User: The target is a DUF427 domain-containing protein from Paracoccaceae.

Target sequence: MASDIRIRKVPGRWVVRSDGAVLAETADALELEEDTLAPIILFPREDVAMAFLDAEGREDRALGTTQHFALVDASTTTPAVAWSVETPHADAARLAGHIAFDMRKVTVERL

Starting minibinder: MEISKEEARKIMKKAPPKEYSSKEILELAKEFGVEDPEIKEVVDGYPVIAYAIAKNGKLYFTVVTKDGEVYRFLIGKIKD

Predicted starting complex, target first:
Amino acid sequence: MASDIRIRKVPGRWVVRSDGAVLAETADALELEEDTLAPIILFPREDVAMAFLDAEGREDRALGTTQHFALVDASTTTPAVAWSVETPHADAARLAGHIAFDMRKVTVERL
Amino acid sequence: MEISKEEARKIMKKAPPKEYSSKEILELAKEFGVEDPEIKEVVDGYPVIAYAIAKNGKLYFTVVTKDGEVYRFLIGKIKD
Repeated sequence: MASDIRIRKVPGRWVVRSDGAVLAETADALELEEDTLAPIILFPREDVAMAFLDAEGREDRALGTTQHFALVDASTTTPAVAWSVETPHADAARLAGHIAFDMRKVTVERL
Repeated sequence: MEISKEEARKIMKKAPPKEYSSKEILELAKEFGVEDPEIKEVVDGYPVIAYAIAKNGKLYFTVVTKDGEVYRFLIGKIKD
């Protein structure tokens, strides 16, 4: 049986914070659900502090070609903090233009 | 006003997202150079959620009221 994914808009105002700083904030978050994996909250790119994210690498994944980003601070660079599906496959088309974050490295929460 | 990425990041760290008293918000706003007098009207006596966020090359001091209204107060434009 093919793997199921679900993408839906979720209610509320969501933020991503790292070391106290807010990296993203939106009222238009999406939730990506894949079978047994924890849900992922994605942020429209225009609602992300992209000035503090540097592109670092791409890879082909099941959902599409994925761009990875590092978080750049004045004194530190934290690799693999965020990613986006740049060329999503048809069943993941809604992810276009959205950024997801690694919740092991940053906090994603609803206000 | 223009600010460096480094200064913007420092400001963002000084205002983590949480509830602040009106006094705390006005003190932070003064520290960050927020000159818009509307902020005094928005925070009128109640704790509210506030934080600094960078969007579209600008740094904003943002206040979210209890009824969910969002007010953004420009701190500065971030240098490339």

Reply: All structures and outcomes here come from computational prediction, with no laboratory measurement behind them.

User: The first round puts leucine in place of the binder's Ile53 and glycine in place of Ala54. What happens?

Reply: On the binder's second strand, Ile53 rests against target Val22, Ala24 and Glu25, while Ala54 grazes Ala49 and Phe52. The pair is inferior by the score, and the binder cannot be placed reliably. Both substitutions may loosen the strand, and neither is kept.

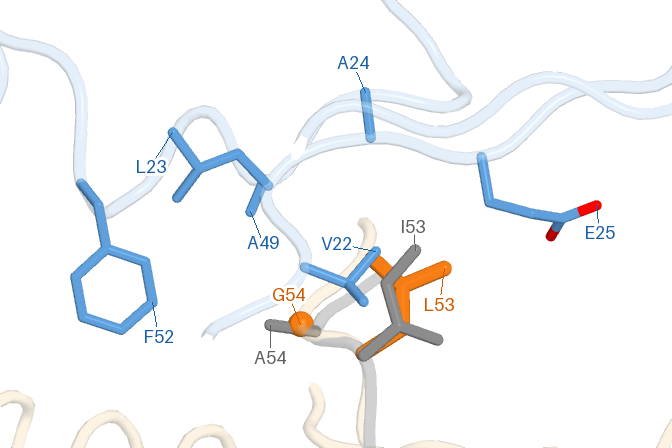
Leucine at 53 and glycine at 54 near target Val22, Glu25 and Phe52, with old side chains gray, new ones orange and target residues blue. Here and below, any dashes link polar atoms that lie close in one sampled model; a bond that most other predictions lack is treated as absent in the text.

User: What about proline in place of Lys5, in the first helix?

Reply: Lys5 lies against target Ala51. Predicted affinity falls, so the starting design remains the baseline. Proline only brushes target Phe52, and probably lacks the reach to replace lysine's contact.

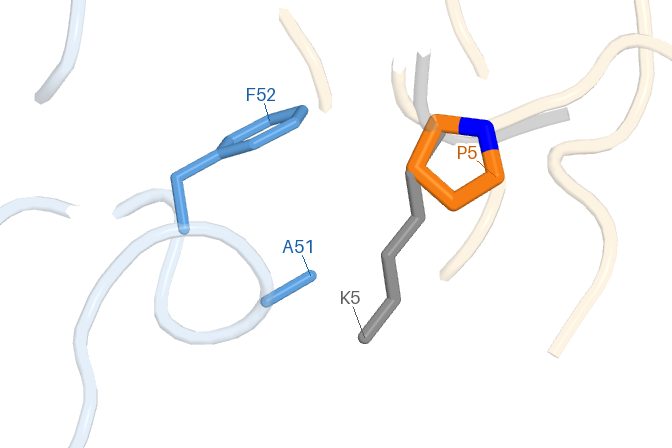
Proline at 5 with target Ala51 and Phe52.

User: And glutamate in place of Tyr51?

Reply: This second-strand tyrosine covers target Val22, Glu25 and Leu111. The calculation strongly disfavors the substitution, which is dropped. No dependable binding arrangement remains, plausibly because a packing ring is lost and a negative charge arrives beside Glu25.

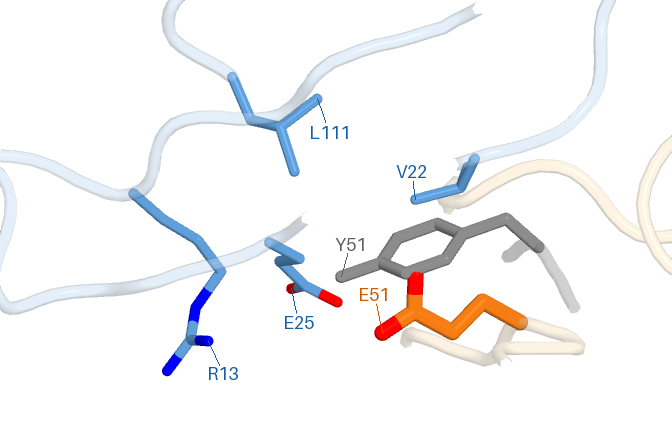
Glutamate at 51 with target Val22, Glu25 and Leu111.

User: Next is leucine in place of Pro17.

Reply: Pro17, in the loop after the first helix, touches target Arg17 and Val22. Predicted affinity rises sharply, and this becomes the baseline. Leucine keeps both contacts and adds Val15 and Leu111, apparently filling a nonpolar patch beyond proline's reach. Binder Tyr51 gives up Leu111 but gains a hydrogen bond to Glu25.

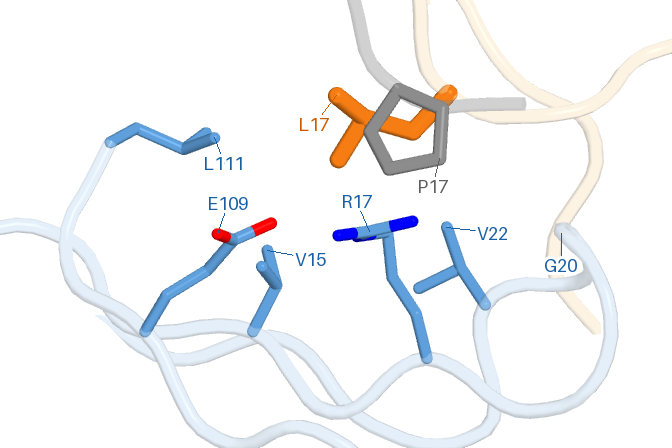
Leucine at 17 with target Val15, Arg17, Val22 and Leu111.

User: How about tryptophan in place of Arg9, with phenylalanine in place of Val63?

Reply: In the baseline, Arg9 on the first helix leans on target Phe52, while Val63 on the third strand has no lasting target contact. The predicted effect is positive, and both carry forward. Tryptophan spreads across target Ala21, Leu23, Phe52, Leu71 and Asp73, although binder Lys13 loses its salt bridge to Asp73. Phe63 stays off the interface. A broad ring on a largely hydrophobic surface is the likely explanation, but the substitutions are not tested separately.

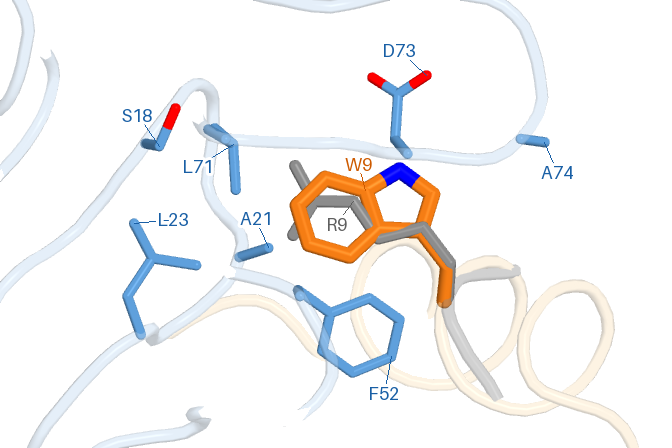
Tryptophan at 9 with target Ala21, Leu23, Phe52, Leu71 and Asp73.

User: Now leucine in place of Lys5 and tryptophan in place of Ala52?

Reply: Lys5 now hydrogen-bonds to the backbone of target Ala51, and second-strand Ala52 just reaches Val22. This design is far inferior by the score and is set aside. Leucine contacts target Ala51 and Phe52 but cannot make lysine's hydrogen bond. Tryptophan adds no packing, and its bulk may disturb the strand, since binder Ile53 loses Glu25.

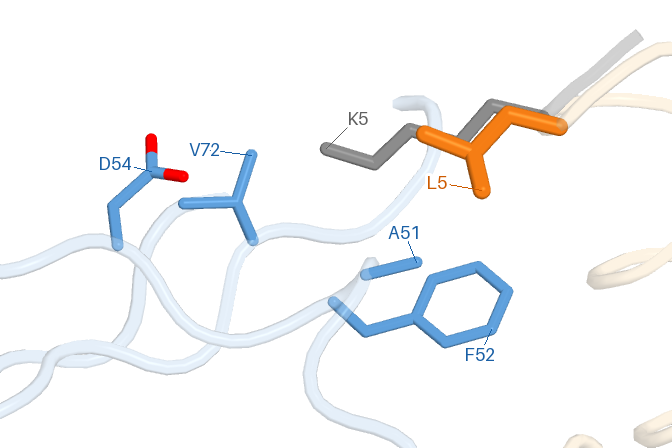
Leucine at 5 with target Ala51 and Phe52.

User: What of phenylalanine in place of Leu17 and valine in place of Ile53?

Reply: Leu17 touches target Val15, Arg17, Val22 and Leu111 and shares a backbone hydrogen bond with Gly20. Ile53 still meets Val22, Ala24 and Glu25. Predicted affinity is essentially unchanged, so the baseline stands. Phenylalanine retains only Arg17 and Leu111, and valine only Val22. A new backbone hydrogen bond between binder Asn56 and target Glu46 may offset those losses.

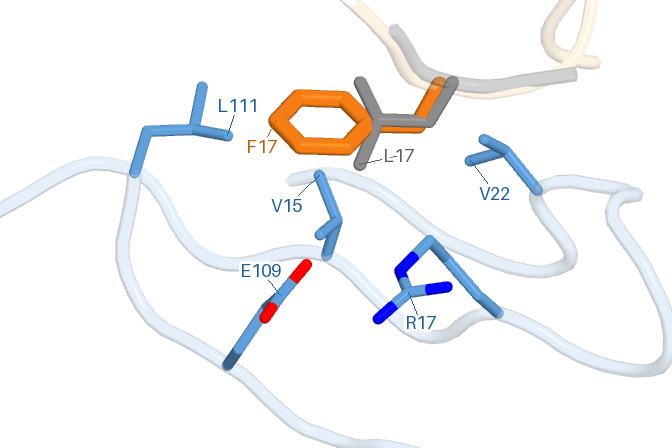
Phenylalanine at 17 with target Val15, Arg17, Val22 and Leu111.

User: And asparagine in place of Asp80, at the binder's C-terminus?

Reply: Asp80 has no persistent contact with the target. The predicted effect is neutral, and aspartate stays. Asparagine makes no contact either, which probably explains why removing the charge matters little.

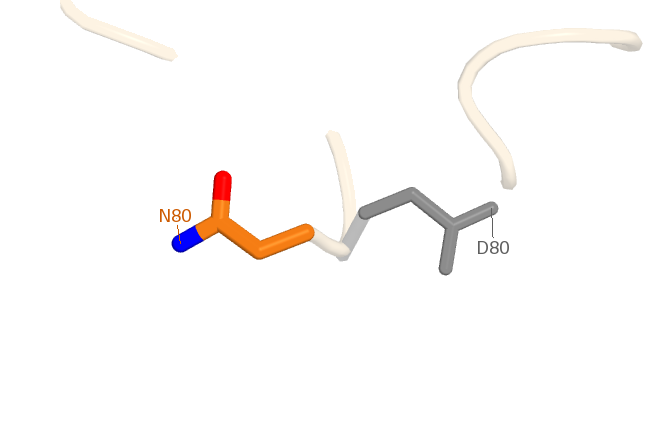
Asparagine at 80, with no target residue near enough to draw.

User: Suppose phenylalanine in place of Leu17 comes with isoleucine in place of Val64.

Reply: Leu17 sits in its patch around target Val22, and third-strand Val64 skims Arg13 and Leu111. Predicted affinity falls steeply, and both are discarded. Phenylalanine again keeps just Arg17 and Leu111, isoleucine adds nothing, and binder Val70 loses target Arg13. Since Phe17 is tolerated alongside Val53, its partner substitution seems to matter.

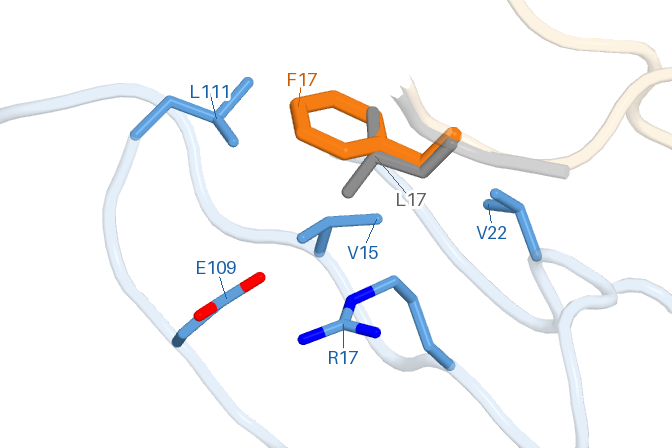
Phenylalanine at 17 beside target Val15, Arg17, Val22 and Leu111.

User: What about valine in place of Ala54 and leucine in place of Ile78?

Reply: Ala54 rests on target Ala49, and Ile78, in the binder's tail, grazes Phe52. The design is level with the baseline by the score and is not adopted. Valine adds contact with target Phe52, while leucine lightly touches Ala51. These shifts may be too small to matter.

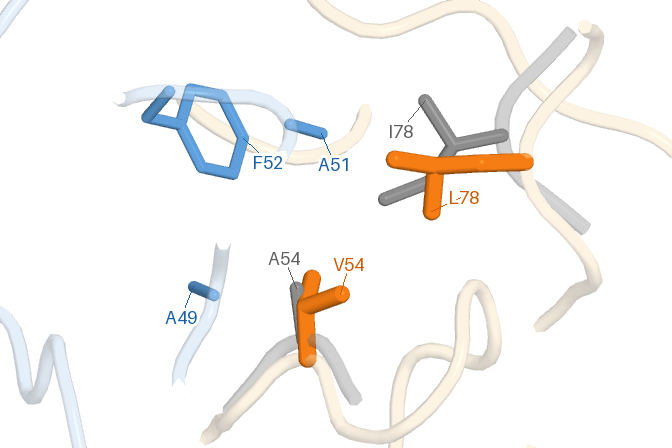
Valine at 54 and leucine at 78 with target Ala49, Ala51 and Phe52.

User: Then phenylalanine in place of Leu17, with glycine in place of Ala52?

Reply: Leu17 contacts target Val15, Arg17, Gly20, Val22 and Leu111, while Ala52 scarcely meets Val22. The predicted effect is strongly negative, so the baseline holds. Phenylalanine keeps all of leucine's contacts here and glycine still grazes Val22, so contacts do not explain the result. Glycine may destabilize the strand.

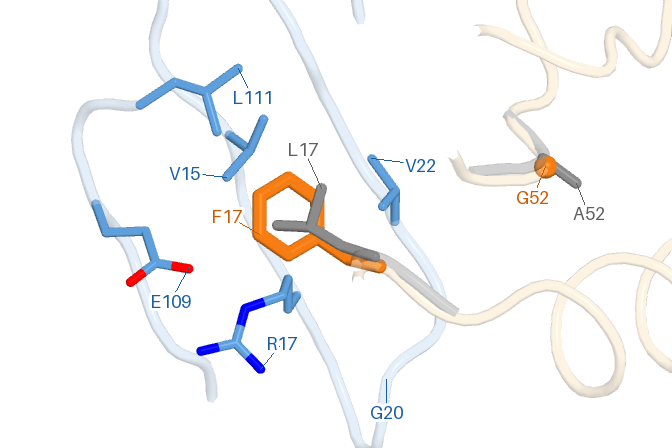
Phenylalanine at 17 and glycine at 52 with target Val15, Arg17, Gly20, Val22 and Leu111.

User: How do asparagine in place of Gly33 and alanine in place of Ile53 fare?

Reply: Gly33 is in a loop with no stable target contact, and Ile53 lies on target Val22, Ala24 and Glu25. The pair is favored by the calculation and becomes the baseline. Asn33 stays off the interface, and alanine touches only Val22. Binder Asn56 gains the backbone hydrogen bond to target Glu46, and binder Lys5 and Asp80 settle against Ala51. A smaller residue at 53 may let the strand seat differently, as valine also comes with that bond, though Asn33 could contribute.

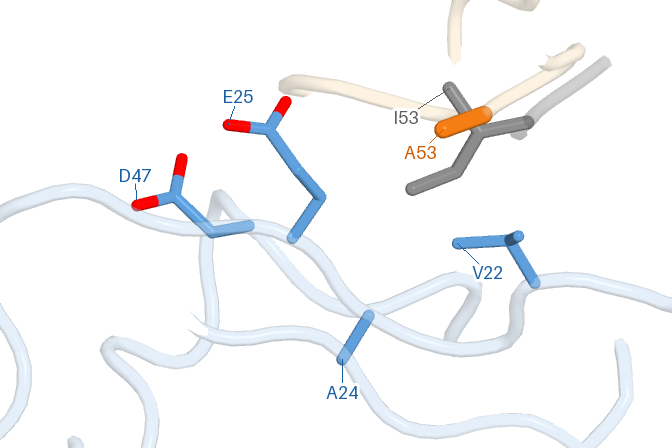
Alanine at 53 with target Val22, Ala24, Glu25 and Asp47.

User: Now glutamate in place of Tyr51, together with asparagine in place of Asp80?

Reply: Tyr51 lies over target Val22 and Glu25, and Asp80 now touches Ala51. Predicted affinity falls a long way, and neither is retained. The binder again has no reliable placement. Glutamate is the likelier cause, since it has the same effect alone in round three.

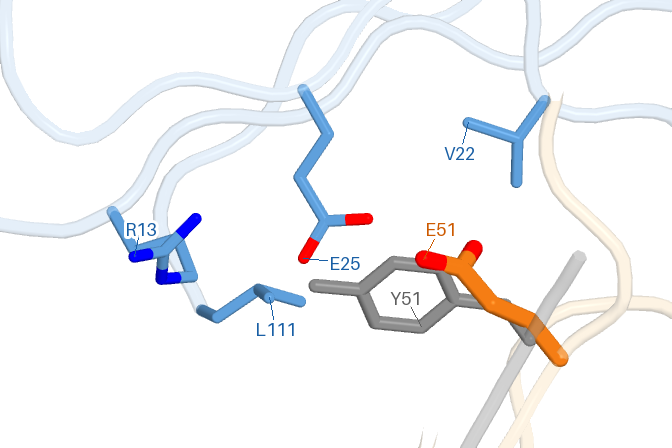
Glutamate at 51 beside target Val22, Glu25 and Leu111.

User: What about histidine in place of Lys13 and threonine in place of Val64?

Reply: From the first helix, Lys13 forms a salt bridge and a backbone hydrogen bond with target Asp19. Val64 skims Arg13 and Leu111. The calculation shows no real preference, leaving the baseline as it is. Histidine trades Asp19 for packing on Ala21, and threonine has no lasting contact. The salt bridge therefore looks replaceable.

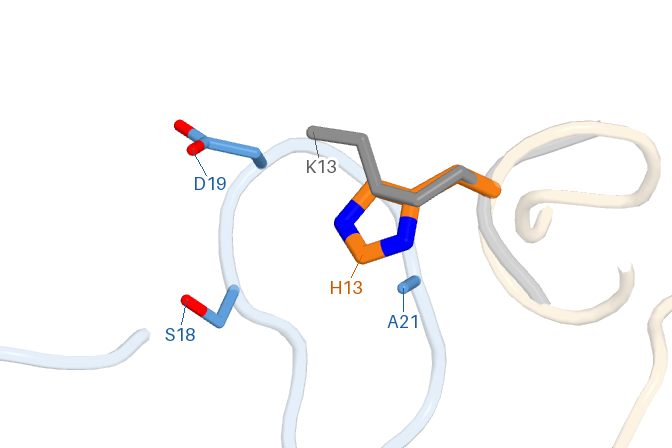
Histidine at 13 with target Ser18, Asp19 and Ala21.

User: And valine in place of Ala54, with aspartate in place of Asn56?

Reply: Ala54 touches target Ala49, and Asn56, in the following loop, bonds to the backbone of Glu46. Predicted affinity holds about steady, and the pair is not kept. Valine adds target Val48. Aspartate preserves the hydrogen bond, presumably because it involves only backbone atoms.

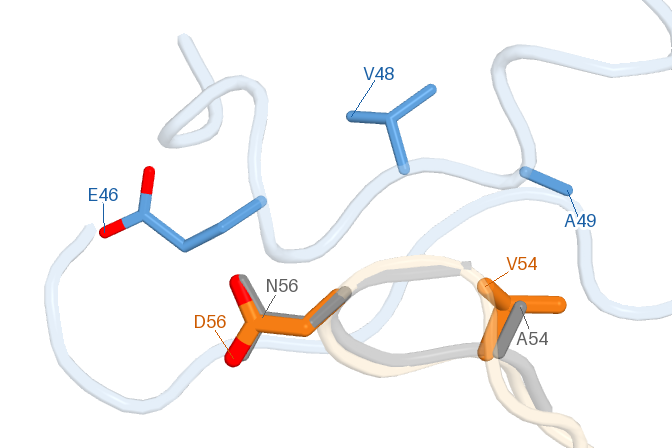
Valine at 54 and aspartate at 56 with target Glu46, Val48 and Ala49.

User: What happens with arginine in place of Ala8 and glutamine in place of Asn56?

Reply: Ala8, in the first helix, brushes target Phe52, and Asn56 has its backbone bond to Glu46. The calculation heavily disfavors the pair, so it is dropped. Arginine presses on Phe52, and glutamine keeps the bond while adding packing on Glu46. However, binder Lys5 and Asp80 lose target Ala51, and binder Lys13 loses its hydrogen bond to Asp19. The bulky arginine may displace the helix, though glutamine cannot be ruled out.

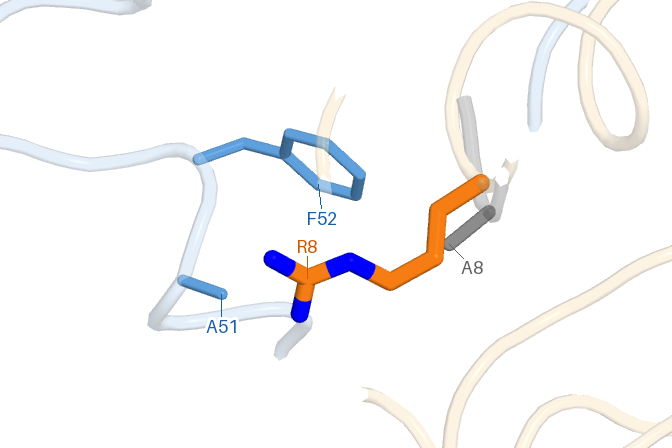
Arginine at 8 with target Ala51 and Phe52.

User: Which design is best overall, and what does this target want?

Reply: The round twelve design, carrying Trp9, Leu17, Asn33, Ala53 and Phe63, is far superior to the start by the score, and its interface is confidently predicted.

Final sequence: MEISKEEAWKIMKKAPLKEYSSKEILELAKEFNVEDPEIKEVVDGYPVIAYAAAKNGKLYFTFVTKDGEVYRFLIGKIKD

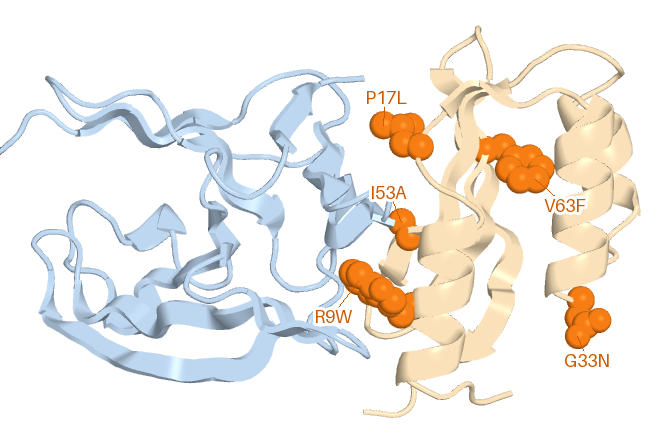
The final complex, with the target pale blue, the binder pale orange and side chains that differ from the start as orange spheres.

The predictions favor hydrophobic coverage of two target patches: leucine at binder position 17, near Arg17 and Leu111, and tryptophan at 9, which joins Met12 on Ala21 and Phe52. Between them, binder Tyr51 should keep its ring over target Val22 and Glu25. Alanine suits position 53, though its benefit, like tryptophan's, is seen only in a pair.

Polar contacts complete the modelled interface. Binder Lys5 bonds to the backbone of target Ala51, binder Lys55 and Arg72 pair with acidic Glu25, Lys55 also reaches Asp47, and the backbone at binder position 56 meets target Glu46.

The predictions argue against glutamate at binder position 51 and proline at 5. With less certainty, because they come from paired substitutions, they also discourage glycine at 52 or 54, bulky residues at 8 or 52, and phenylalanine at 17.